Side-chain changes in a minibinder against a Streptomyces PqqD family protein

The starting design was a 64-residue minibinder that lay with its first and third helices against a PqqD family protein from Streptomyces. All structures and outcomes described here came from computation, and none was measured in an experiment.

Target sequence: MSVRDDRHRRPQRAWTRTGDPRHWQLIVQEHPVFGDDRLSLTARGVFAQITAVPVGEVFTASTLAAGTDDDVSVVQAGLAELETHGYLEEAAR

Starting binder sequence: SKKSPAQLRFVSLVYSIIEELSGVISPEEREVIEEKLKAPKMSAKDKYDIFERLLRIQRRYENQ

Here is the predicted structure of the unmutated complex.
């Protein structure tokens, strides 16, 4: 019976955009993420994808990678970079 | 193949930015970006390329 395994299963990590409007302005309004030398090209591409996610909506590496040519692990690495540098925060469940 | 919901949202965002830039974007620049948006499975790097192109157009407008 797998009920105990379900109880001990780690939840998939999920993120939302940070609430700082300077981080998530539209590209038309000049956004510092594209000048942030700490970010890889992959992380910048993940940022571009997340810009289309509505404020407050939760996303995961799996939902962002779905239907793309990217492995989930590549997206996860980009998300980790963005979180490290203050662009993302973990979502409350 | 069919685009995912996340891919469709990205396409919608790009078109909204193109409309914001409609006074400065050339038909040729628009066509290049629209052709890239036709890809059914856009990678993160593809999306960065599109955003970088849009940023260059915006900077041209702001510097003139």
């Amino acid at each position: 019976m797998s009920v105990r395994d379900d109880r001990h299963r780690r939840p998939q990590r999920a993120w939302t955009r940070t609430g700082d409007p300077r981080h998530w302005q539209l590209i038309v309004q000049e956004h510092p993420v594209f000048g942030d030398d700490r970010l890889s090209l992959t992380a910048r591409g993940v940022f571009a994808q997340i810009t289309a996610v509505p404020v407050g909506e939760v996303f995961t590496a799996s939902t962002l990678a779905a239907g793309t040519d990217d492995d989930v692990s590549v997206v996860q690495a980009g998300l980790a970079e963005l979180e490290t540098h203050g662009y993302l925060e973990e979502a409350a469940r | 193949s069919k685009k995912s919901p996340a891919q469709l949202r990205f396409v919608s965002l790009v078109y909204s930015i193109i409309e914001e830039l409609s006074g400065v974007i050339s038909p040729e620049e628009r066509e290049v970006i629209e052709e890239k948006l036709k890809a059914p499975k856009m990678s993160a790097k593809d999306k960065y390329d599109i955003f970088e192109r849009l940023l260059r157009i915006q900077r041209r407008y702001e510097n003139q």

On the binder's first helix, Phe10 and Leu13 covered a helical patch formed by target Ala48, Gln49, Thr51 and Ala52, while binder Arg9 made a salt bridge with target Glu57. From the third helix, Tyr48, Phe51 and Leu55 gathered around target Phe34, binder Lys47 hydrogen-bonded to target Gln49, and binder Gln58 rested on target Val28. Binder Ser4, Gln7, Lys41 and Ala44 lined the target loop running from Ala66 to Asp70. This design served as the first running best.

1. Once Leu13Met and Glu62Lys were in the sequence, predicted affinity was higher. Binder Met13 covered target Thr51 and Ala52 as the leucine had, and position 62 only grazed target Val28 with either charge. Elsewhere, binder Ser4 settled against target Ala66, and binder Gln7 gained a hydrogen bond to the backbone of target Leu64. Neither changed site showed a clear cause for the gain. Both changes were carried forward in the new running best.

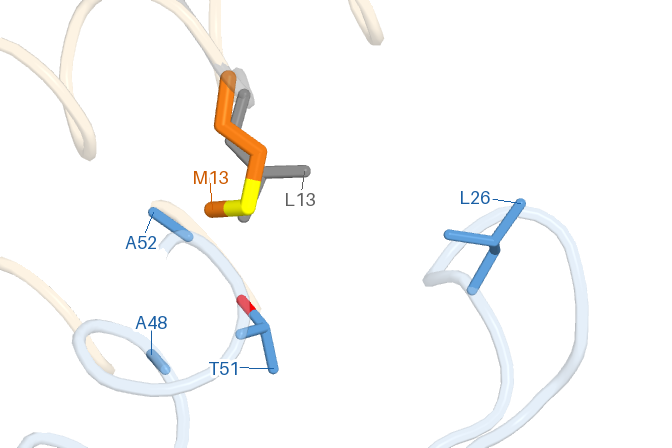
Binder Leu13Met beside target Ala48, Thr51 and Ala52, with the old side chain in gray, the new one in orange and target residues in blue. The close-ups each come from a single predicted structure, whose polar contacts are dashed; a bond that most other predictions lack is treated as absent in the text.

2. With Ala44Thr and Phe51Trp applied, modelled binding was greatly reduced. Binder Thr44 kept the backbone hydrogen bond to target Asp70 but leaned on that residue instead of target Thr42. Binder Trp51 still met target Phe34 and Ala48, while trading target Ile27 and Thr51 for Val28. Both changes added bulk, so crowding was plausible, although neither could be blamed alone. The variant was dropped.

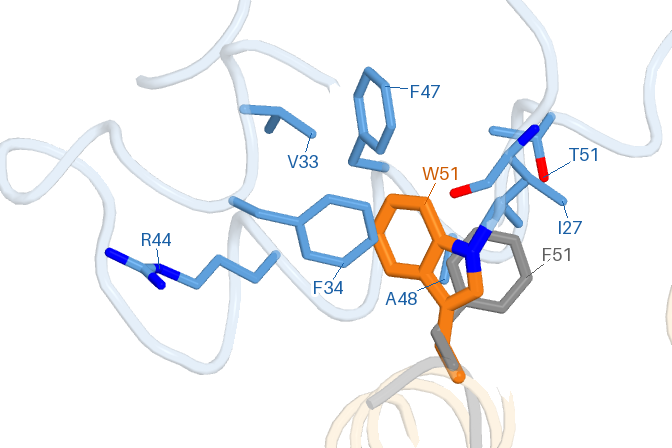
Binder Phe51Trp among target Ile27, Phe34, Ala48 and Thr51.

3. Making Tyr48Lys and Arg59Asn sent predicted binding sharply down. In the running best, binder Tyr48 lay against target Phe34, Leu41 and Arg44, and binder Arg59 paired with target Glu30. The variant could not be placed reliably on the target, so its contacts were unknown. Swapping an aromatic ring for a positive charge beside an arginine could have hurt, as could removing the salt bridge. Neither change was kept.

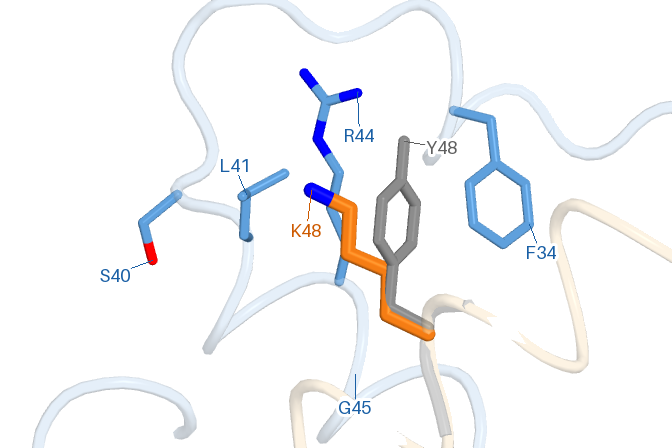
Binder Tyr48Lys near target Phe34, Leu41 and Arg44, with the variant laid onto the earlier design's pose.

4. When Phe10Val went into the binder, computed affinity fell steeply. The phenylalanine had spanned target Ala48 and Gln49, whereas valine reached only Gln49. The contacts gained by binder Ser4 and Gln7 in variant 1 disappeared, and binder Phe51 came away from target Thr51. The large ring probably filled space over the small target alanine and helped seat both helices, so Phe10 stayed.

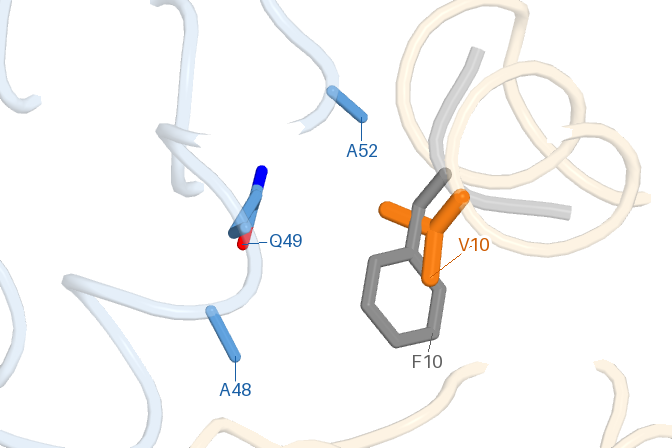
Binder Phe10Val opposite target Ala48, Gln49 and Ala52.

5. Once Lys47Ser and Phe51Val were in place, expected affinity was about unchanged. Binder Ser47 preserved the hydrogen bond to target Gln49, suggesting that a polar group could serve there without a charge. Binder Val51 retained target Phe34 and Ala48 but no longer reached target Ile27 or Thr51. Binder Arg9 picked up target Pro54, while binder Gln7 lost its bond to target Leu64. The smaller pair was tolerated but did not displace the running best.

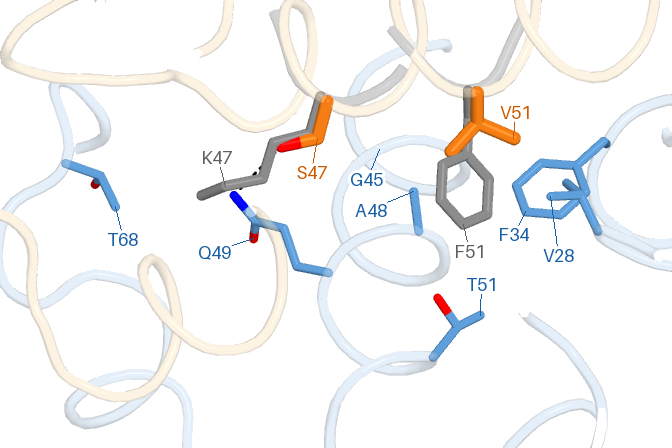
Binder Phe51Val and Lys47Ser with target Phe34, Ala48, Gln49 and Thr51.

6. With Gln58Ile applied, binding was predicted to weaken. Binder Gln58 had touched target Val28 and Gln29 and hydrogen-bonded to the Val28 backbone. Isoleucine still touched Val28, but its hydrocarbon side chain could not make that bond, a likely reason for the decline. Contacts also shifted along the binder's first helix, where Ile17 left target Ile27. The change was set aside.

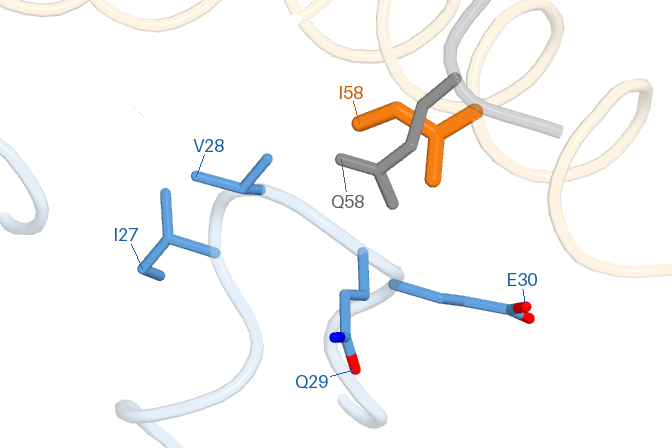
Binder Gln58Ile alongside target Ile27, Val28, Gln29 and Glu30.

7. Making Met13Gly and Lys41Leu brought modelled binding down. Binder Gly13 had no side chain to cover target Thr51 and Ala52, whereas binder Leu41 lay on target Gly67, Thr68 and Asp69 just as the lysine had. Binder Gln7 and Gln58 also lost their bonds to the target backbone. Glycine, which tends to loosen helices, was the likelier cause, though the two changes were not separated. The running best stood.

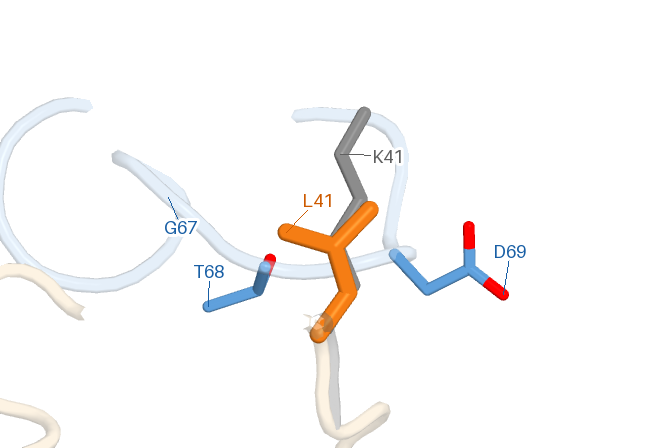
Binder Lys41Leu next to target Gly67, Thr68 and Asp69.

8. When Lys47Ala and Gln58Val were introduced, predicted affinity fell. Binder Ala47 could not hydrogen-bond to target Gln49, as both lysine and serine had done. Binder Val58 lost the bond to the target Val28 backbone and merely brushed target Ile27. The result fitted a preference for polar side chains at these sites, without showing how much each mattered. Both changes were discarded.

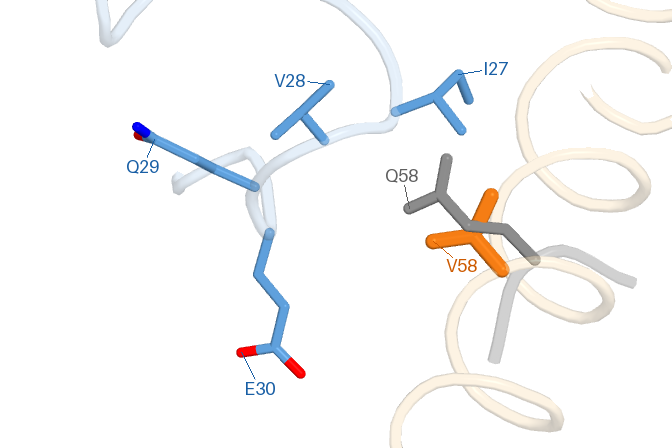
Binder Gln58Val near target Ile27, Val28 and Gln29.

9. Once Ile17Leu and Glu20Pro were in the sequence, computed affinity was much lower. Binder position 17 met target Ile27 before and after, and position 20 remained at the fringe of the interface. Farther off, binder Gln7 let go of target Leu64 and Thr68, although binder Arg9, Phe10 and Phe51 gained contacts. Proline lacks the backbone NH that a helix needs and may have distorted the first helix, but it was not tested alone. The pair was rejected.

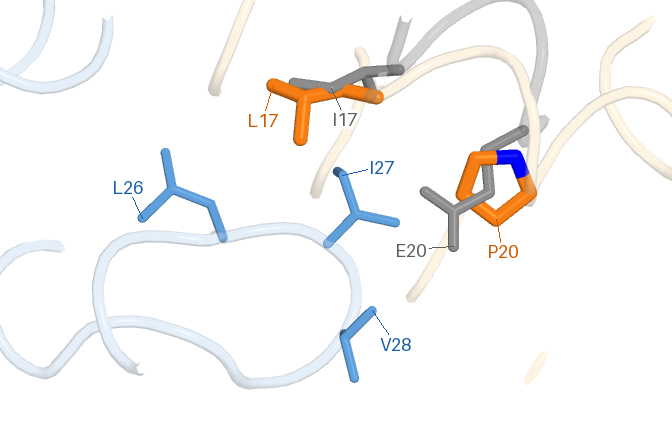
Binder Ile17Leu and Glu20Pro with target Leu26, Ile27 and Val28.

10. With Ala6Gln applied, modelled binding was enhanced. The alanine had scarcely reached target Gln49 and Thr63. Binder Gln6 rested against target Leu64 and made a backbone hydrogen bond to target Gln49, and binder Arg9 gained contact with target Pro54. Because the new bond used the binder's backbone, the longer side chain may have helped by adjusting how the start of the helix sat. This variant became the running best.

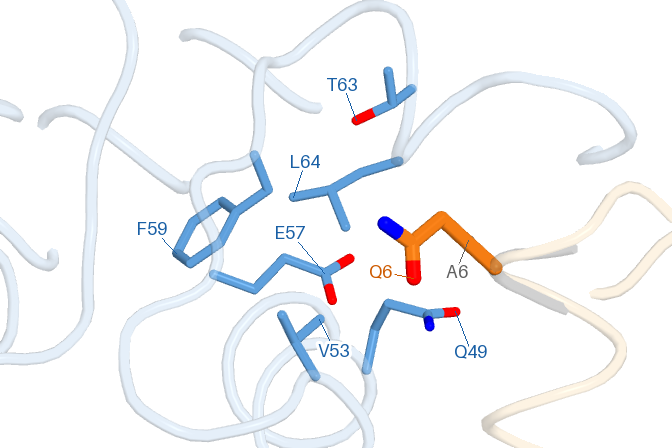
Binder Ala6Gln among target Gln49, Val53, Thr63 and Leu64.

11. Making Leu55Ile left predicted binding roughly where it was. In the running best, binder Leu55 only skimmed target Ile27, Gln29 and Glu30, while isoleucine sat more firmly against target Ile27 and Phe34. The closer contact brought no clear benefit, suggesting that either hydrophobic shape would do. Leucine was retained.

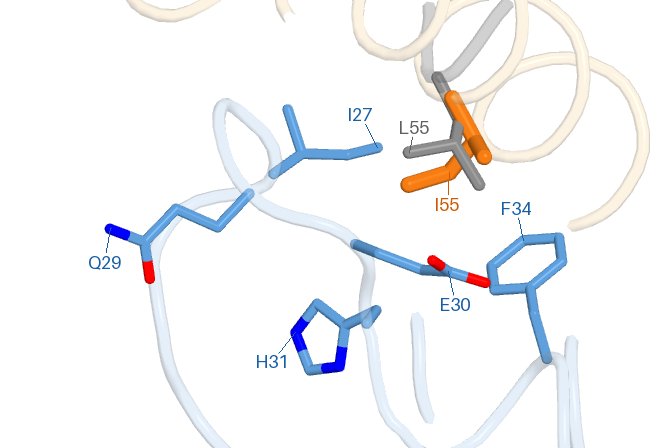
Binder Leu55Ile beside target Ile27, Gln29, Glu30 and Phe34.

12. When Arg9Glu was put into the binder, expected affinity dropped sharply. Binder Glu9 still touched target Pro54, but the salt bridge to target Glu57 was gone, and the two acids presumably repelled each other. Binder Ser4 and Gln6 also lost their hydrogen bonds to target Ala66 and Gln49, respectively. New bonds to the backbone of target Gly67 and Asp69 evidently did not compensate, and arginine stayed.

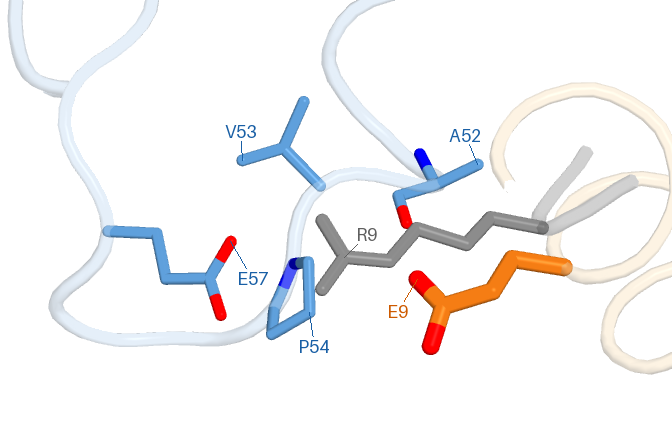
Binder Arg9Glu near target Ala52, Pro54 and Glu57.

13. Once Arg9His and Leu55Asp were in place, predicted affinity was far lower. Binder His9, shorter than arginine and mostly uncharged, lay on target Ala52 without the bridge to target Glu57. Binder Asp55 brought a charge against the ring of target Phe34, and binder Gln6 and Gln7 lost their bonds to target Gln49. Either change could have contributed, and neither was adopted.

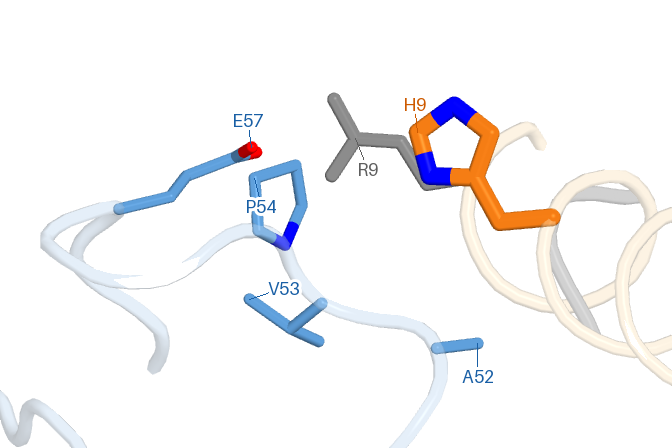
Binder Arg9His with target Ala52, Val53, Pro54 and Glu57.

14. With Lys2Gln and Pro40Lys applied, computed binding was essentially maintained. Both positions lay in binder loops. Position 2 made no lasting contact in either form, and position 40 only brushed target Gly67 before and after, which probably explained the indifference. The running best went on without them.

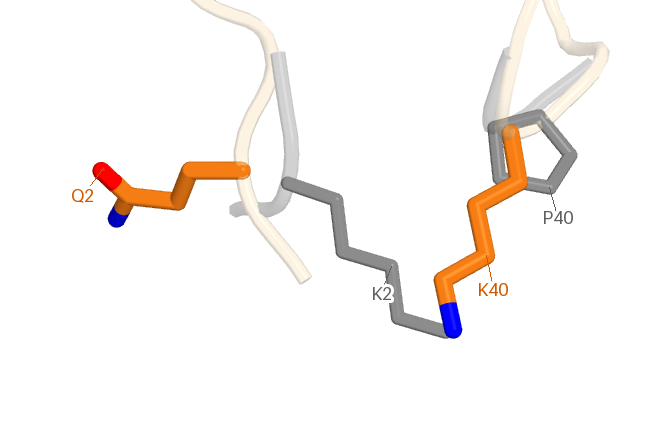
Binder Pro40Lys and Lys2Gln, with no target residue close enough to be drawn.

15. Making Met13His sent predicted binding up. Binder His13 kept the contact with target Thr51 and Ala52 and added a hydrogen bond to Thr51. Threonine offers both a methyl and a hydroxyl group, so a compact polar ring plausibly matched this spot better than methionine did. The change was carried into the running best.

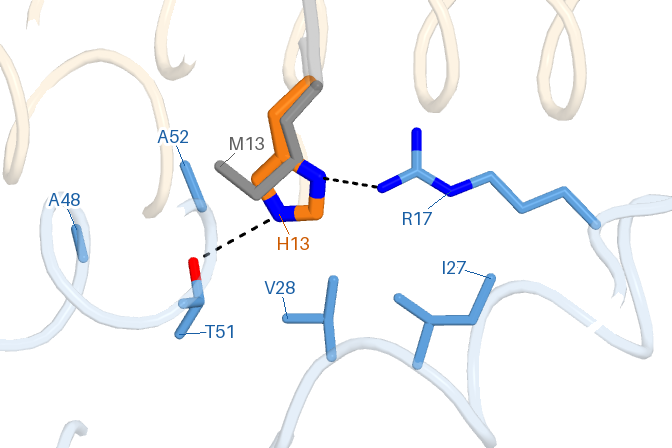
Binder Met13His among target Ile27, Ala48, Thr51 and Ala52.

16. When Leu55Asp went in alone, modelled affinity fell. Binder Leu55 now lay against target Phe34, whereas aspartate made only glancing contact with that ring and with target Ile27 and Gln29. Binder Gln7 lost its hold on target Gln49 and Thr68, though binder Lys41 gained a backbone bond to target Asp69. A carboxylate is costly to remove from water and probably suited this nonpolar patch poorly, so it may also have contributed in variant 13. Leucine stayed.

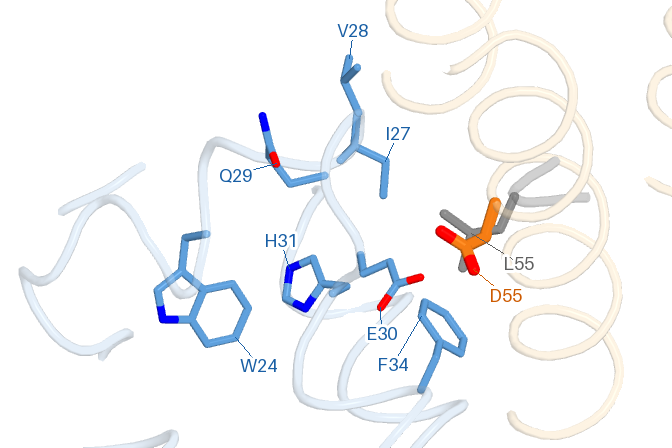
Binder Leu55Asp near target Ile27, Gln29 and Phe34.

17. Once His13Tyr was in the sequence, expected affinity was much lower. Binder Tyr13 still covered target Thr51 and Ala52 and extended to target Leu26, but the hydrogen bond to Thr51 was lost. The larger ring probably held its polar group too far out and may have crowded the site. Histidine was kept.

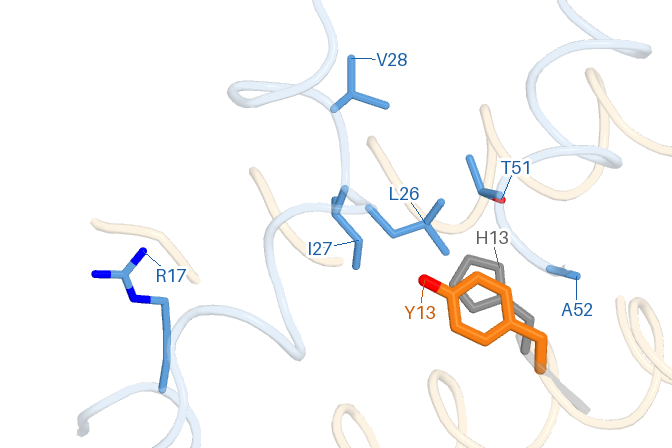
Binder His13Tyr beside target Leu26, Thr51 and Ala52.

The best design overall was variant 15, which differed from the start by Ala6Gln, Leu13His (by way of methionine) and Glu62Lys. Its predicted binding was far better than that of the starting design, and its interface was modelled with confidence. In that complex binder Lys62 formed a salt bridge with target Glu30, although this change was never tested alone.

Final binder sequence: SKKSPQQLRFVSHVYSIIEELSGVISPEEREVIEEKLKAPKMSAKDKYDIFERLLRIQRRYKNQ

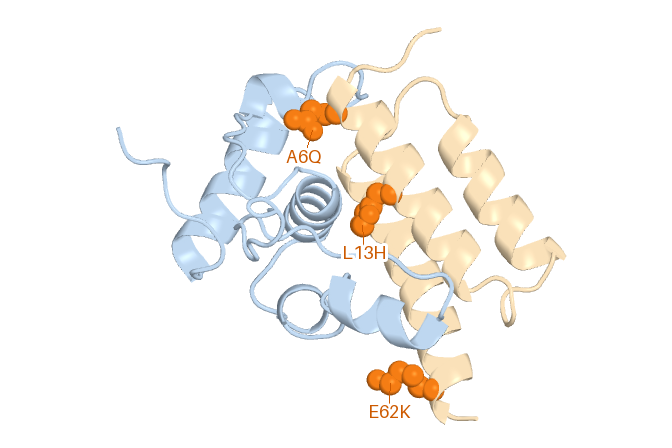
The whole final complex, with the target in pale blue, the binder in pale orange and the side chains that differ from the start as orange spheres.

The predictions favored a binder that covered the target's helical surface from Ala48 to Ala52 and the patch around target Phe34, with polar partners for the groups in and around them. The clearest preferences lay on the binder's first helix: a large ring at Phe10, a long positive side chain at Arg9 facing target Glu57, a compact hydrogen-bonding ring at His13 facing target Thr51, and glutamine over alanine at position 6. On the third helix, they favored leucine or isoleucine at position 55 and a hydrogen-bond donor such as Gln58 for the target Val28 backbone. Paired changes suggested, less firmly, keeping binder Ala44 small, Tyr48 aromatic, position 47 polar and position 51 hydrophobic but no larger than phenylalanine.

The predictions argued against an acid at binder position 9 or 55, valine at 10, tyrosine at 13 and a branched hydrocarbon at 58. Glycine at 13 and proline at 20, each seen only alongside another change, also looked worth avoiding within the first helix.